Our target was an HPt domain-containing protein from the bacterium Desulfotalea psychrophila. The site was a largely helical surface, together with the target's N-terminal segment and a short loop between helices.

The target sequence was: MWWIGDIYYILKGDTMCEEVSRTCIKKHLLEQFGLEEAQIDALIPRFCTAMIQNQQELDTAIASAVMADIARAAHKIKGALLNLGLQGAGDCALTIEQAAKQESVSFDFSGVSGKLAEILRPLQQ

The starting binder was an antibody Fv: VH: QVQLQESGPGLVKPSETLSLTCAVSGYSISSFETLGWIRQPPGKGLEWIGSIIFLRNPYYNPSLKSRVTISVDTSKNQFSLKLSSVTAADTAVYYCAGREFFSSGDWNWGQGTLVTVSS VL: QSVLTQPPSVSAAPGQKVTISCSGSSSNILLEYVSWYQQLPGTAPKKLIYDNDMRYSGIPDRFSGSKSGTSATLGITGLQTGDEADYYCGTVDSNGNWVFGGGTKLEIK

Folding the sequences together gives this model.
């Protein structure tokens, strides 16, 4: 059973993982996308590699202080996290995206990006 | 960097089968959520032909009346379009496109290839 | 006949602003992400906006996208003669079908 576009993110909120774990991600991918275990096993290492790069892109955008770049980087991270069922981490990325779109100069982009990285650390080990 | 590139004959005779291949480079085709084909007849708008989701679930434009087959060859990192029983109305620029699972809504499009249906 | 409705054309002077509408329904735009494409004469479509309001890298901020209900809007400010093009909206409906607008020709007068 497959959904395309942003309706997919709305419906996924009912089945999201509360914890950041490979086991929960695997269960989410099977239940929401009907992926075979071999497909899931191939996807998770690629997510971990992509996440390292995505975090670097976000940090670079924050250092440049270009709000459009921050919003774009945070949006990319949010989408990937929600596809993996990681609601809490996805919501963290959403706060960064929203603050950048509102051009909030008082928002602690570096601090919140660091919290996101900490939330995701268990997947990197 | 993901790149998609269409290939195939630029000229197809009426009643024959149009056959195109899209080569994917930079990433494994297995990491794509959606792969699809779009066309644009000269001077007209964009028309979706069909797509395949997670390499398994094909969806086709109802107006093409099941003349369409999309298939994937993971060993060659390619996917293809076959459109049977073509007429002059099938003359168009044909694009392949794909969306990776871990990319937000960023669609990667090929450069397009013109296919002319003429005697 | 396009599933998404766009005006056939809009026009404005250099330096001015235009908006281009894209009307859909509850089966597409209401719950689905909208994309916008620019097609300069004789060229392939260029990606402008994805996910309703996200600019692709390299797209200037005078291009903006928004969505409200079953309609989406592309805004272009500071119009330049190089903006003269056809503009298409697109989305994926609830059945997985890709649907496009018929296109809007922007003329810079």
């Amino acid at each position: 059973m497959w959904w395309i576009g942003d309706i997919y993110y709305i419906l996924k909120g009912d089945t999201m993982c509360e914890e950041v774990s490979r086991t929960c991600i695997k269960k989410h991918l099977l239940e929401q996308f009907g992926l075979e275990e071999a497909q899931i096993d191939a996807l998770i290492p690629r997510f971990c590699t992509a996440m390292i790069q995505n975090q670097q892109e976000l940090d670079t955008a924050i250092a440049s202080a270009v709000m459009a770049d921050i919003a774009r980087a945070a949006h990319k991270i949010k989408g990937a996290l929600l596809n993996l069922g990681l609601q809490g981490a996805g919501d963290c990325a959403l706060t960064i995206e929203q603050a950048a779109k509102q051009e909030s100069v008082s928002f602690d982009f570096s601090g919140v990006s660091g919290k996101l990285a900490e939330i995701l650390r268990p997947l990197q080990q | 960097q993901v790149q998609l590139q269409e290939s195939g004959p630029g000229l197809v005779k009426p009643s024959e089968t149009l056959s195109l291949t899209c080569a994917v480079s930079g990433y494994s085709i297995s990491s794509f959520e959606t792969l699809g084909w779009i066309r644009q007849p000269p001077g007209k708008g964009l028309e979706w032909i069909g797509s395949i989701i997670f390499l398994r679930n094909p969806y086709y434009n109802p107006s093409l009346k099941s003349r369409v087959t999309i298939s994937v060859d993971t060993s060659k990192n390619q996917f293809s379009l076959k459109l049977s029983s073509v007429t002059a109305a099938d003359t168009a620029v044909y694009y392949c496109a794909g969306r990776e699972f871990f990319s937000s809504g960023d669609w990667n499009w090929g450069q397009g290839t013109l296919v002319t249906v003429s005697s | 006949q396009s599933v998404l409705t766009q005006p056939p054309s809009v026009s404005a002077a250099p330096g001015q602003k235009v908006t281009i509408s894209c009307s859909g329904s509850s089966s597409n735009i209401l719950l689905e992400y909208v994309s916008w494409y620019q097609q300069l004469p004789g060229t392939a479509p260029k990606k402008l906006i994805y996910d309703n309001d996200m600019r692709y890298s390299g797209i200037p901020d005078r291009f903006s996208g928004s969505k409200s209900g079953t309609s989406a809007t592309l805004g272009i400010t500071g119009l330049q003669t190089g903006d003269e093009a056809d503009y298409y909206c697109g989305t994926v409906d609830s059945n997985g079908n890709w649907v496009f607008g018929g296109g809007t020709k922007l003329e810079i007068k």

All the structures and binding outcomes here came from computation, and none was measured. I numbered residues sequentially along each chain, and compared each mutant with the template, meaning the best design up to that point.

In the starting model, VH CDR-H3 lay against hydrophobic target residues, while CDR-H2 reached the loop around target L35. VL met the target's N-terminal segment and its R72, H75 and K101.

We began with VH F102Y + VH S104I. In CDR-H3, F102 packed against target L43, F47 and L84, while S104 just grazed target H75 and K76. The pair was predicted to weaken binding. No reliable pose emerged, so I could only infer a cause: tyrosine may have brought a hydroxyl into a greasy patch with no partner for it, though the isoleucine could also have contributed.

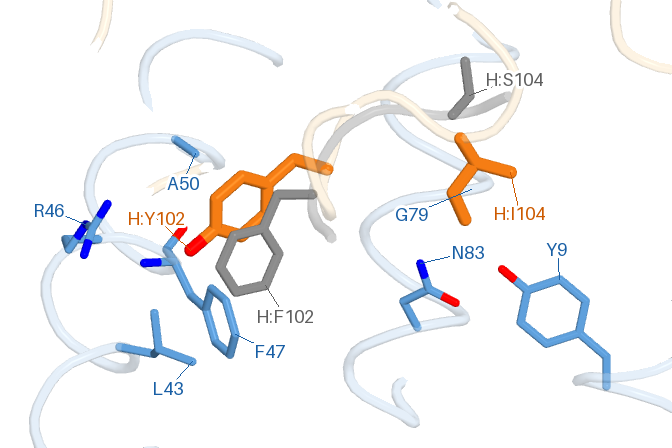
VH F102Y + VH S104I near target L43, F47 and N83, with old side chains in gray, new ones in orange and target residues in blue. Here and below, any dashes link polar atoms that lie close in one sampled model; the text goes by what most predictions agree on, which may be fewer bonds.

Next came VH S28W + VL D53W. VH S28, in CDR-H1, lightly touched target R46, and VL D53, in CDR-L2, formed a salt bridge with target K101. This mutant was predicted to weaken binding sharply, and the model could not place it with confidence. Tryptophan could not replace that salt bridge, and either large ring may have been hard to accommodate.

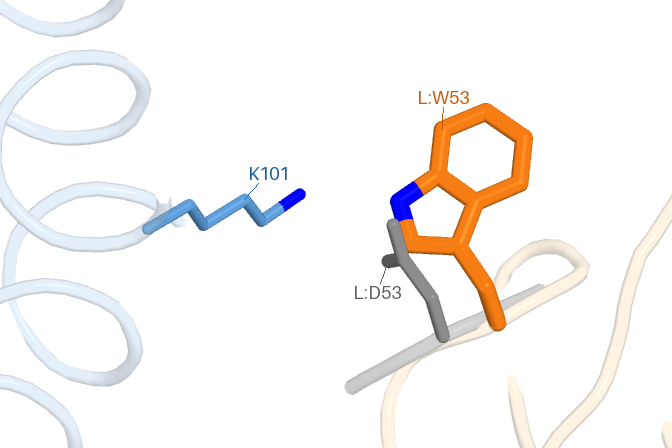
VL D53W beside target K101.

In VH S30E + VL Y56P, the CDR-H1 serine had no stable contact with the target, and the CDR-L2 tyrosine only brushed target R72. The prediction was for stronger binding, and this mutant became the template. VH E30 now lay against target R46 and formed a salt bridge with it, while VL P56 still only brushed R72. The new charge pair was the likelier explanation, although the edits were never tested apart.

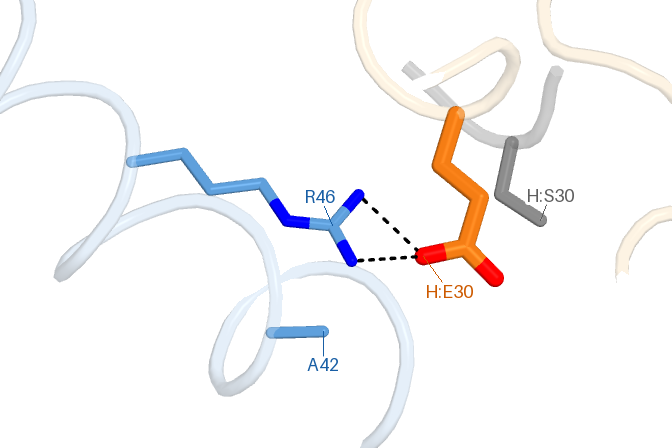
VH S30E with target A42 and R46.

Then we had VH N57I + VL Y50F. VH N57, in CDR-H2, made no steady contact, and the framework residue VL Y50 sat at the fringe of target R72 and H75. Binding was predicted to weaken. Neither new side chain gained a real contact, and the pose shifted. VH E30 added a backbone hydrogen bond to target R46, but VH I53 left target W3, and VH F101 left target L29 and F33. That lost packing may have been the cost, though why the pose moved was unclear.

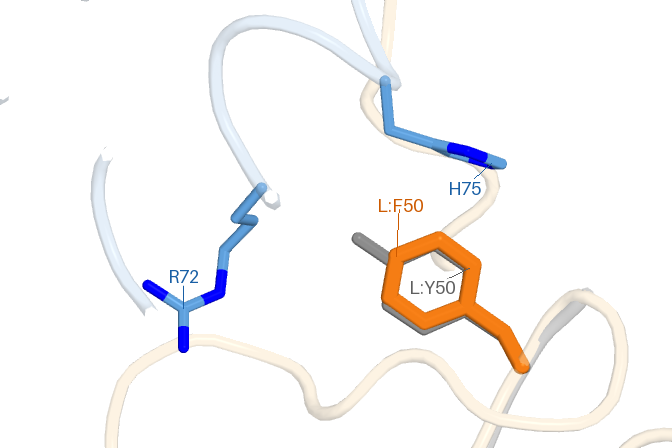
VL Y50F near target R72 and H75.

VH F101W + VL D51T altered a contact residue on each chain. VH F101 packed on target L29, F33, N83 and L84, with a backbone hydrogen bond to N83. VL D51 lay against target H75 and hydrogen-bonded to it. Together the edits were predicted to weaken binding greatly, leaving no trustworthy pose. Tryptophan may have been too large for its space, and threonine may have been a poorer partner for the histidine.

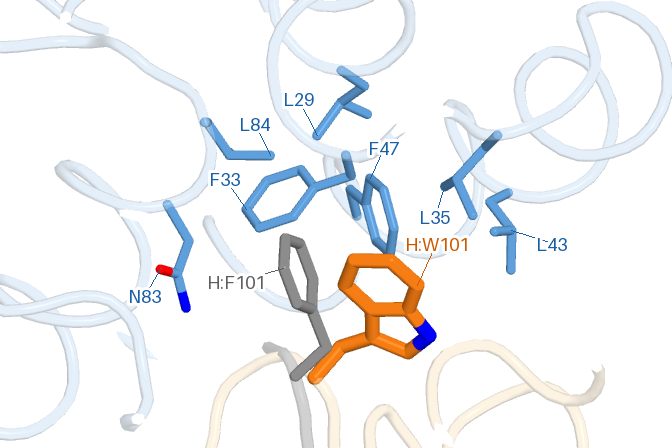
VH F101W among target L29, F33, N83 and L84.

The following mutant was VH E30Y + VH R99Y + VL N52D + VL S94A. VH E30 held the salt bridge to target R46, and VL N52 hydrogen-bonded to target D6; the other two had no steady contacts. Here the model predicted much weaker binding and settled on no dependable pose. Plausibly, removing the acid beside R46 and putting a new acid beside D6 both worked against the target's charges.

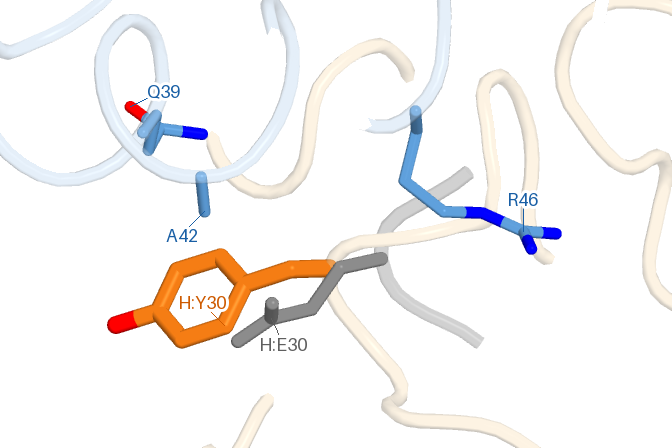
VH E30Y near target Q39, A42 and R46.

VH E30P + VH E33P + VH I53M + VH F101R came next. E30 paired with target R46, E33 had no stable contact, I53 rested on target W3, and F101 sat in the hydrophobic patch. A large weakening of binding was predicted, again without a credible pose. Arginine would have brought charge into nonpolar surroundings, and the prolines could have distorted CDR-H1, but I could not divide the blame.

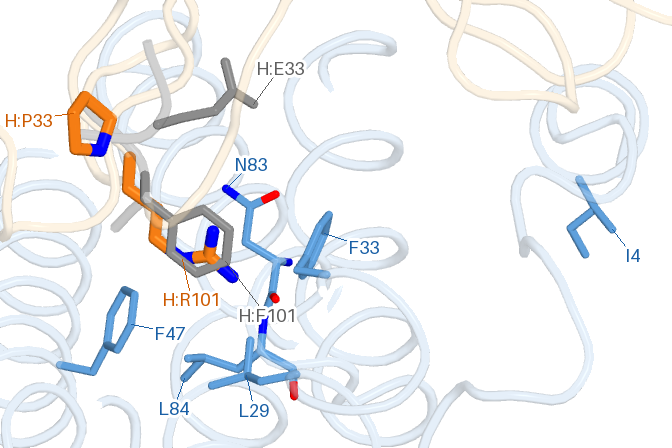
VH F101R and VH E33P with target I4, L29, F33 and L84.

We moved on to VH T34N + VH F102R + VL L31S + VL R55L. VH F102 packed on target L43, R46, F47 and L84, and VL R55 made a backbone hydrogen bond to target R72. VH T34 and VL L31 only skimmed target W3 and D6, respectively. The set was predicted to weaken binding. In a shifted pose, VH R102 had traded the phenylalanine's contacts for target A50, and its positive charge lay close to target K76. VL L55 kept the backbone bond. Lost packing and charge repulsion seemed likely causes, and both replacements of VH F102 had now put a polar group where a plain ring had been.

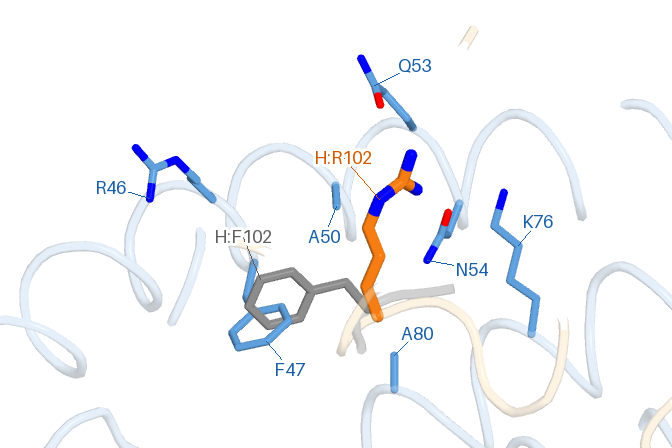
VH F102R near target F47, A50 and K76.

Now consider VL L31M + VL M54L. L31, in CDR-L1, had only a glancing contact with target D6, while M54, in CDR-L2, lay across target R72, H75 and K101. Conservative as they looked, these edits were predicted to weaken binding severely. M31 made no steady contact, L54 lost R72, and the pose moved. Despite some new packing elsewhere, VL D51 ended up near the like-charged target D6, and VH F101 lost target L29 and its hydrogen bond to N83. Perhaps branched leucine fitted less well than flexible methionine at VL 54, with effects across the interface.

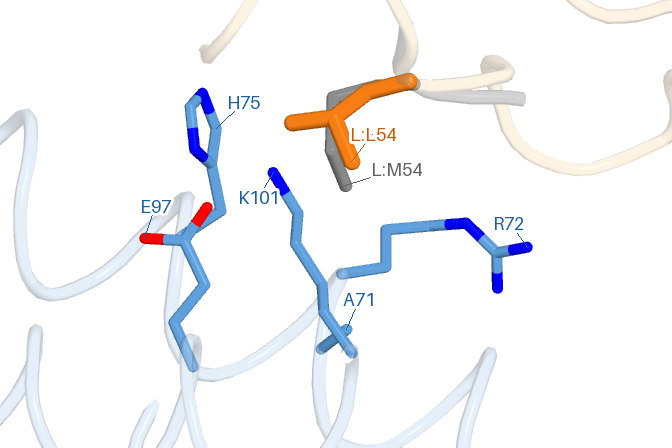
VL M54L with target R72, H75 and K101.

Another mutant combined VH S28N + VH F101I + VL L31F + VL D53T. By this stage VH S28 hydrogen-bonded to target R46. VH F101 occupied its hydrophobic patch, VL L31 grazed target D6, and VL D53 paired with target K101. Predicted binding was weaker. VH N28 kept its hydrogen bond, and VL F31 gained backbone bonds to target D6 and I7. VH I101 kept the bond to target N83 but packed only on F47. Meanwhile VL T53 could not form the salt bridge, and VL M54 also came away from K101. These losses apparently outweighed the gains.

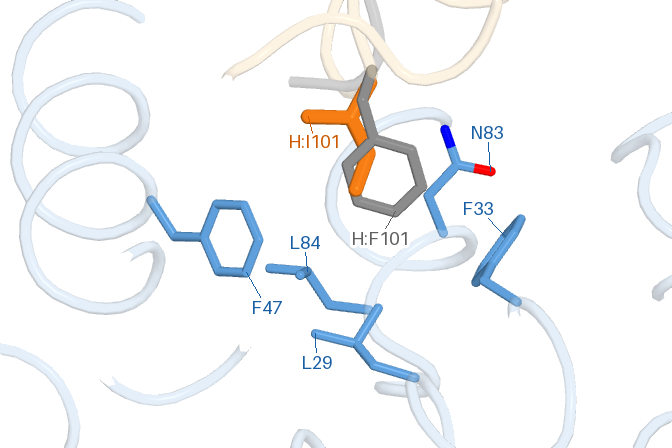
VH F101I among target L29, F33, F47 and N83.

Then came VH R56Q + VH Y59G + VL E32Q + VL D51Y. VH R56, in CDR-H2, formed a salt bridge with target E36 and hydrogen bonds to Q39 and the G34 backbone. VL D51 engaged target H75, VL E32 brushed target W3 and G5, and VH Y59 had no steady contact. The edits were predicted to weaken binding drastically, and no pose was convincing. Losing the arginine's charge and reach was one plausible cause, and replacing the small acid beside H75 was another.

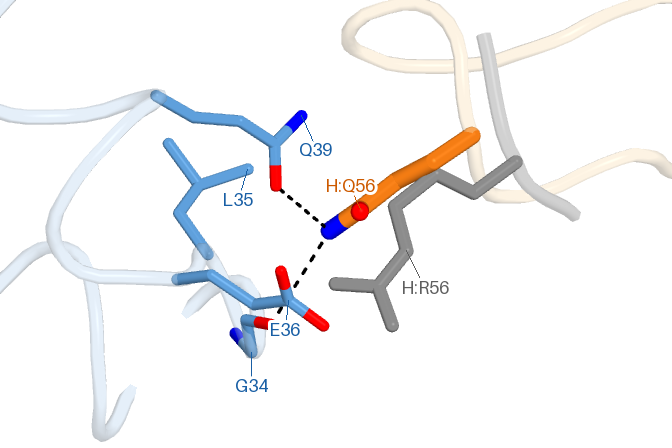
VH R56Q beside target G34, E36 and Q39.

VH F101L + VH S103G + VH G105E + VH D106G kept all its edits within CDR-H3. F101 packed on target L29, F33, N83 and L84, S103 grazed target K76, and G105 and D106 made no stable contact. This combination was predicted to strengthen binding greatly, and it became the template. L101 packed on target L43 and N83 and kept the backbone bond to N83. E105 lay against target R72 and K76, forming a salt bridge with K76. That bridge was an attractive explanation, and the glycines may have let the loop settle, but no edit was isolated. Evidently VH 101 did not need a ring, although the mutant carrying isoleucine there had fared differently.

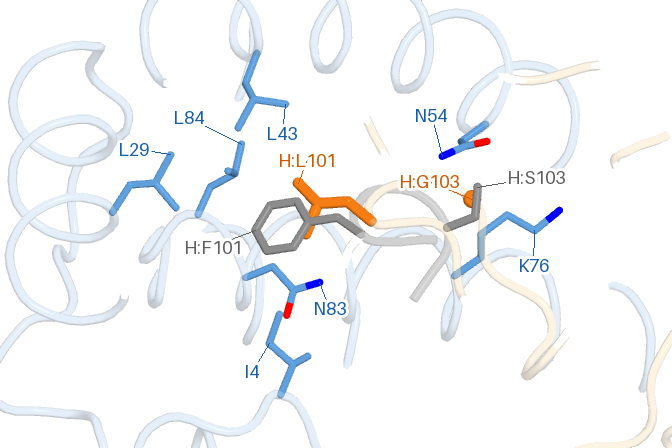
VH F101L and VH S103G near target L43, N54, K76 and N83.

On that template we had VL L31I + VL G96R. L31 now packed on target I7, and G96, in CDR-L3, had no steady contact. Binding was predicted to stay about the same, so the template was kept. I31 reached target L11 as well as I7, but R96 approached the like-charged target K12, and VH R56 lost its contacts with target G34 and L35. Gains and losses may have cancelled.

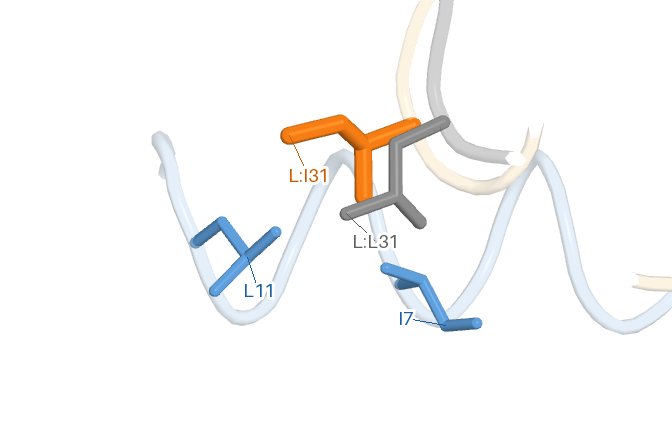
VL L31I with target I7 and L11.

With VH S28R + VL L31G, the old serine hydrogen-bonded to target R46 and the old leucine rested on target I7. Again, little change in binding was predicted, and the template stayed. VH R28 packed against R46, perhaps offsetting their repulsion, while VL G31 only skimmed target G5 and D6. I inferred that the side chain at VL 31 mattered little, and that the earlier setbacks involving it may have come from the accompanying edits.

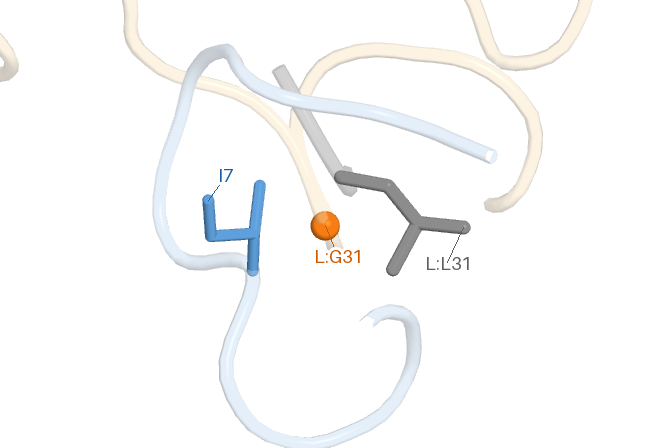
VL L31G beside target I7.

In VH G103Y + VL R55N, the glycine lightly touched target N54 and K76, and the arginine bonded through its backbone to target R72. The pair was predicted to strengthen binding and was carried forward. VH Y103 packed on target A50 and Q53, and neighbouring VH F102 gained packing on target L43 and a backbone hydrogen bond to N54. VL N55 kept the bond to R72. The tyrosine probably covered open helical surface, though removing a positive charge near R72 could also have helped.

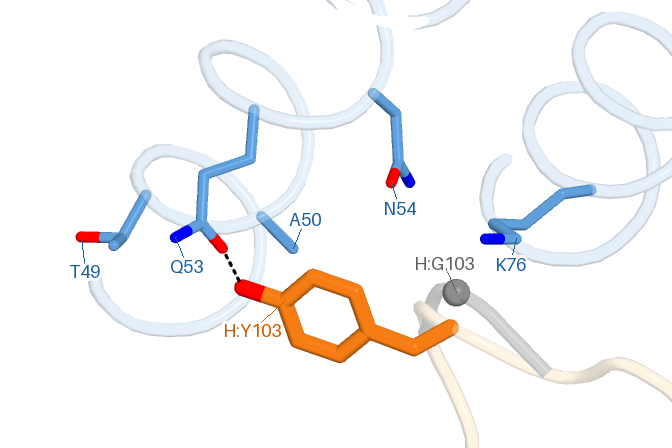
VH G103Y near target A50, Q53 and N54.

That mutant was the best design overall. It had a confidently modelled interface and was predicted to bind much more strongly than the start, carrying VH S30E + VH F101L + VH S103Y + VH G105E + VH D106G + VL R55N + VL Y56P.

Its sequence was: VH: QVQLQESGPGLVKPSETLSLTCAVSGYSIESFETLGWIRQPPGKGLEWIGSIIFLRNPYYNPSLKSRVTISVDTSKNQFSLKLSSVTAADTAVYYCAGRELFYSEGWNWGQGTLVTVSS VL: QSVLTQPPSVSAAPGQKVTISCSGSSSNILLEYVSWYQQLPGTAPKKLIYDNDMNPSGIPDRFSGSKSGTSATLGITGLQTGDEADYYCGTVDSNGNWVFGGGTKLEIK

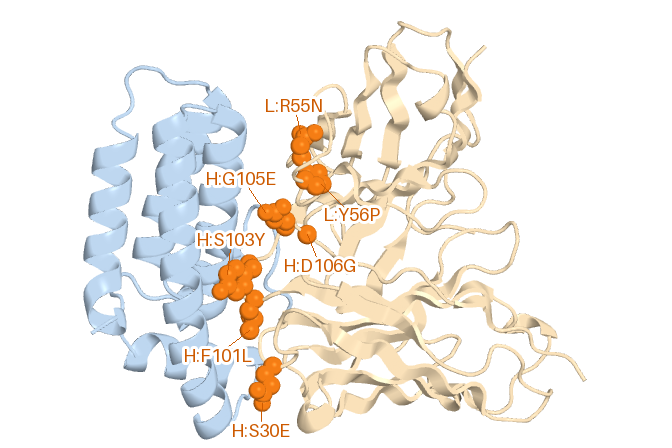
The final complex, with the target in pale blue, the binder in pale orange and side chains that differ from the start as orange spheres.

So what did this target want? Bearing in mind that the edits always came in groups, the predictions favored a hydrophobic centre in CDR-H3: leucine at VH 101 against target L43 and N83, phenylalanine at VH 102 against L43, F47 and L84, and tyrosine at VH 103 over A50 and Q53. Beside it, VH F54 covered target F33 and L35.

Around that centre they favored complementary charges, with acids at VH 30, VH 105 and VL 53 facing target R46, K76 and K101, and arginine at VH 56 facing target E36. They also favored keeping VL D51 and VL M54 against target H75, and VL N52 and VL K67 beside target D6. VL 31 appeared tolerant, and VL 55 made its bond through the backbone with each side chain tried.

What they argued against was charge or extra bulk at VH 101, polar groups at VH 102, and giving up established salt bridges. Even a mild-looking swap such as VL M54L called for caution, since the mutant carrying it had shifted the whole modelled pose.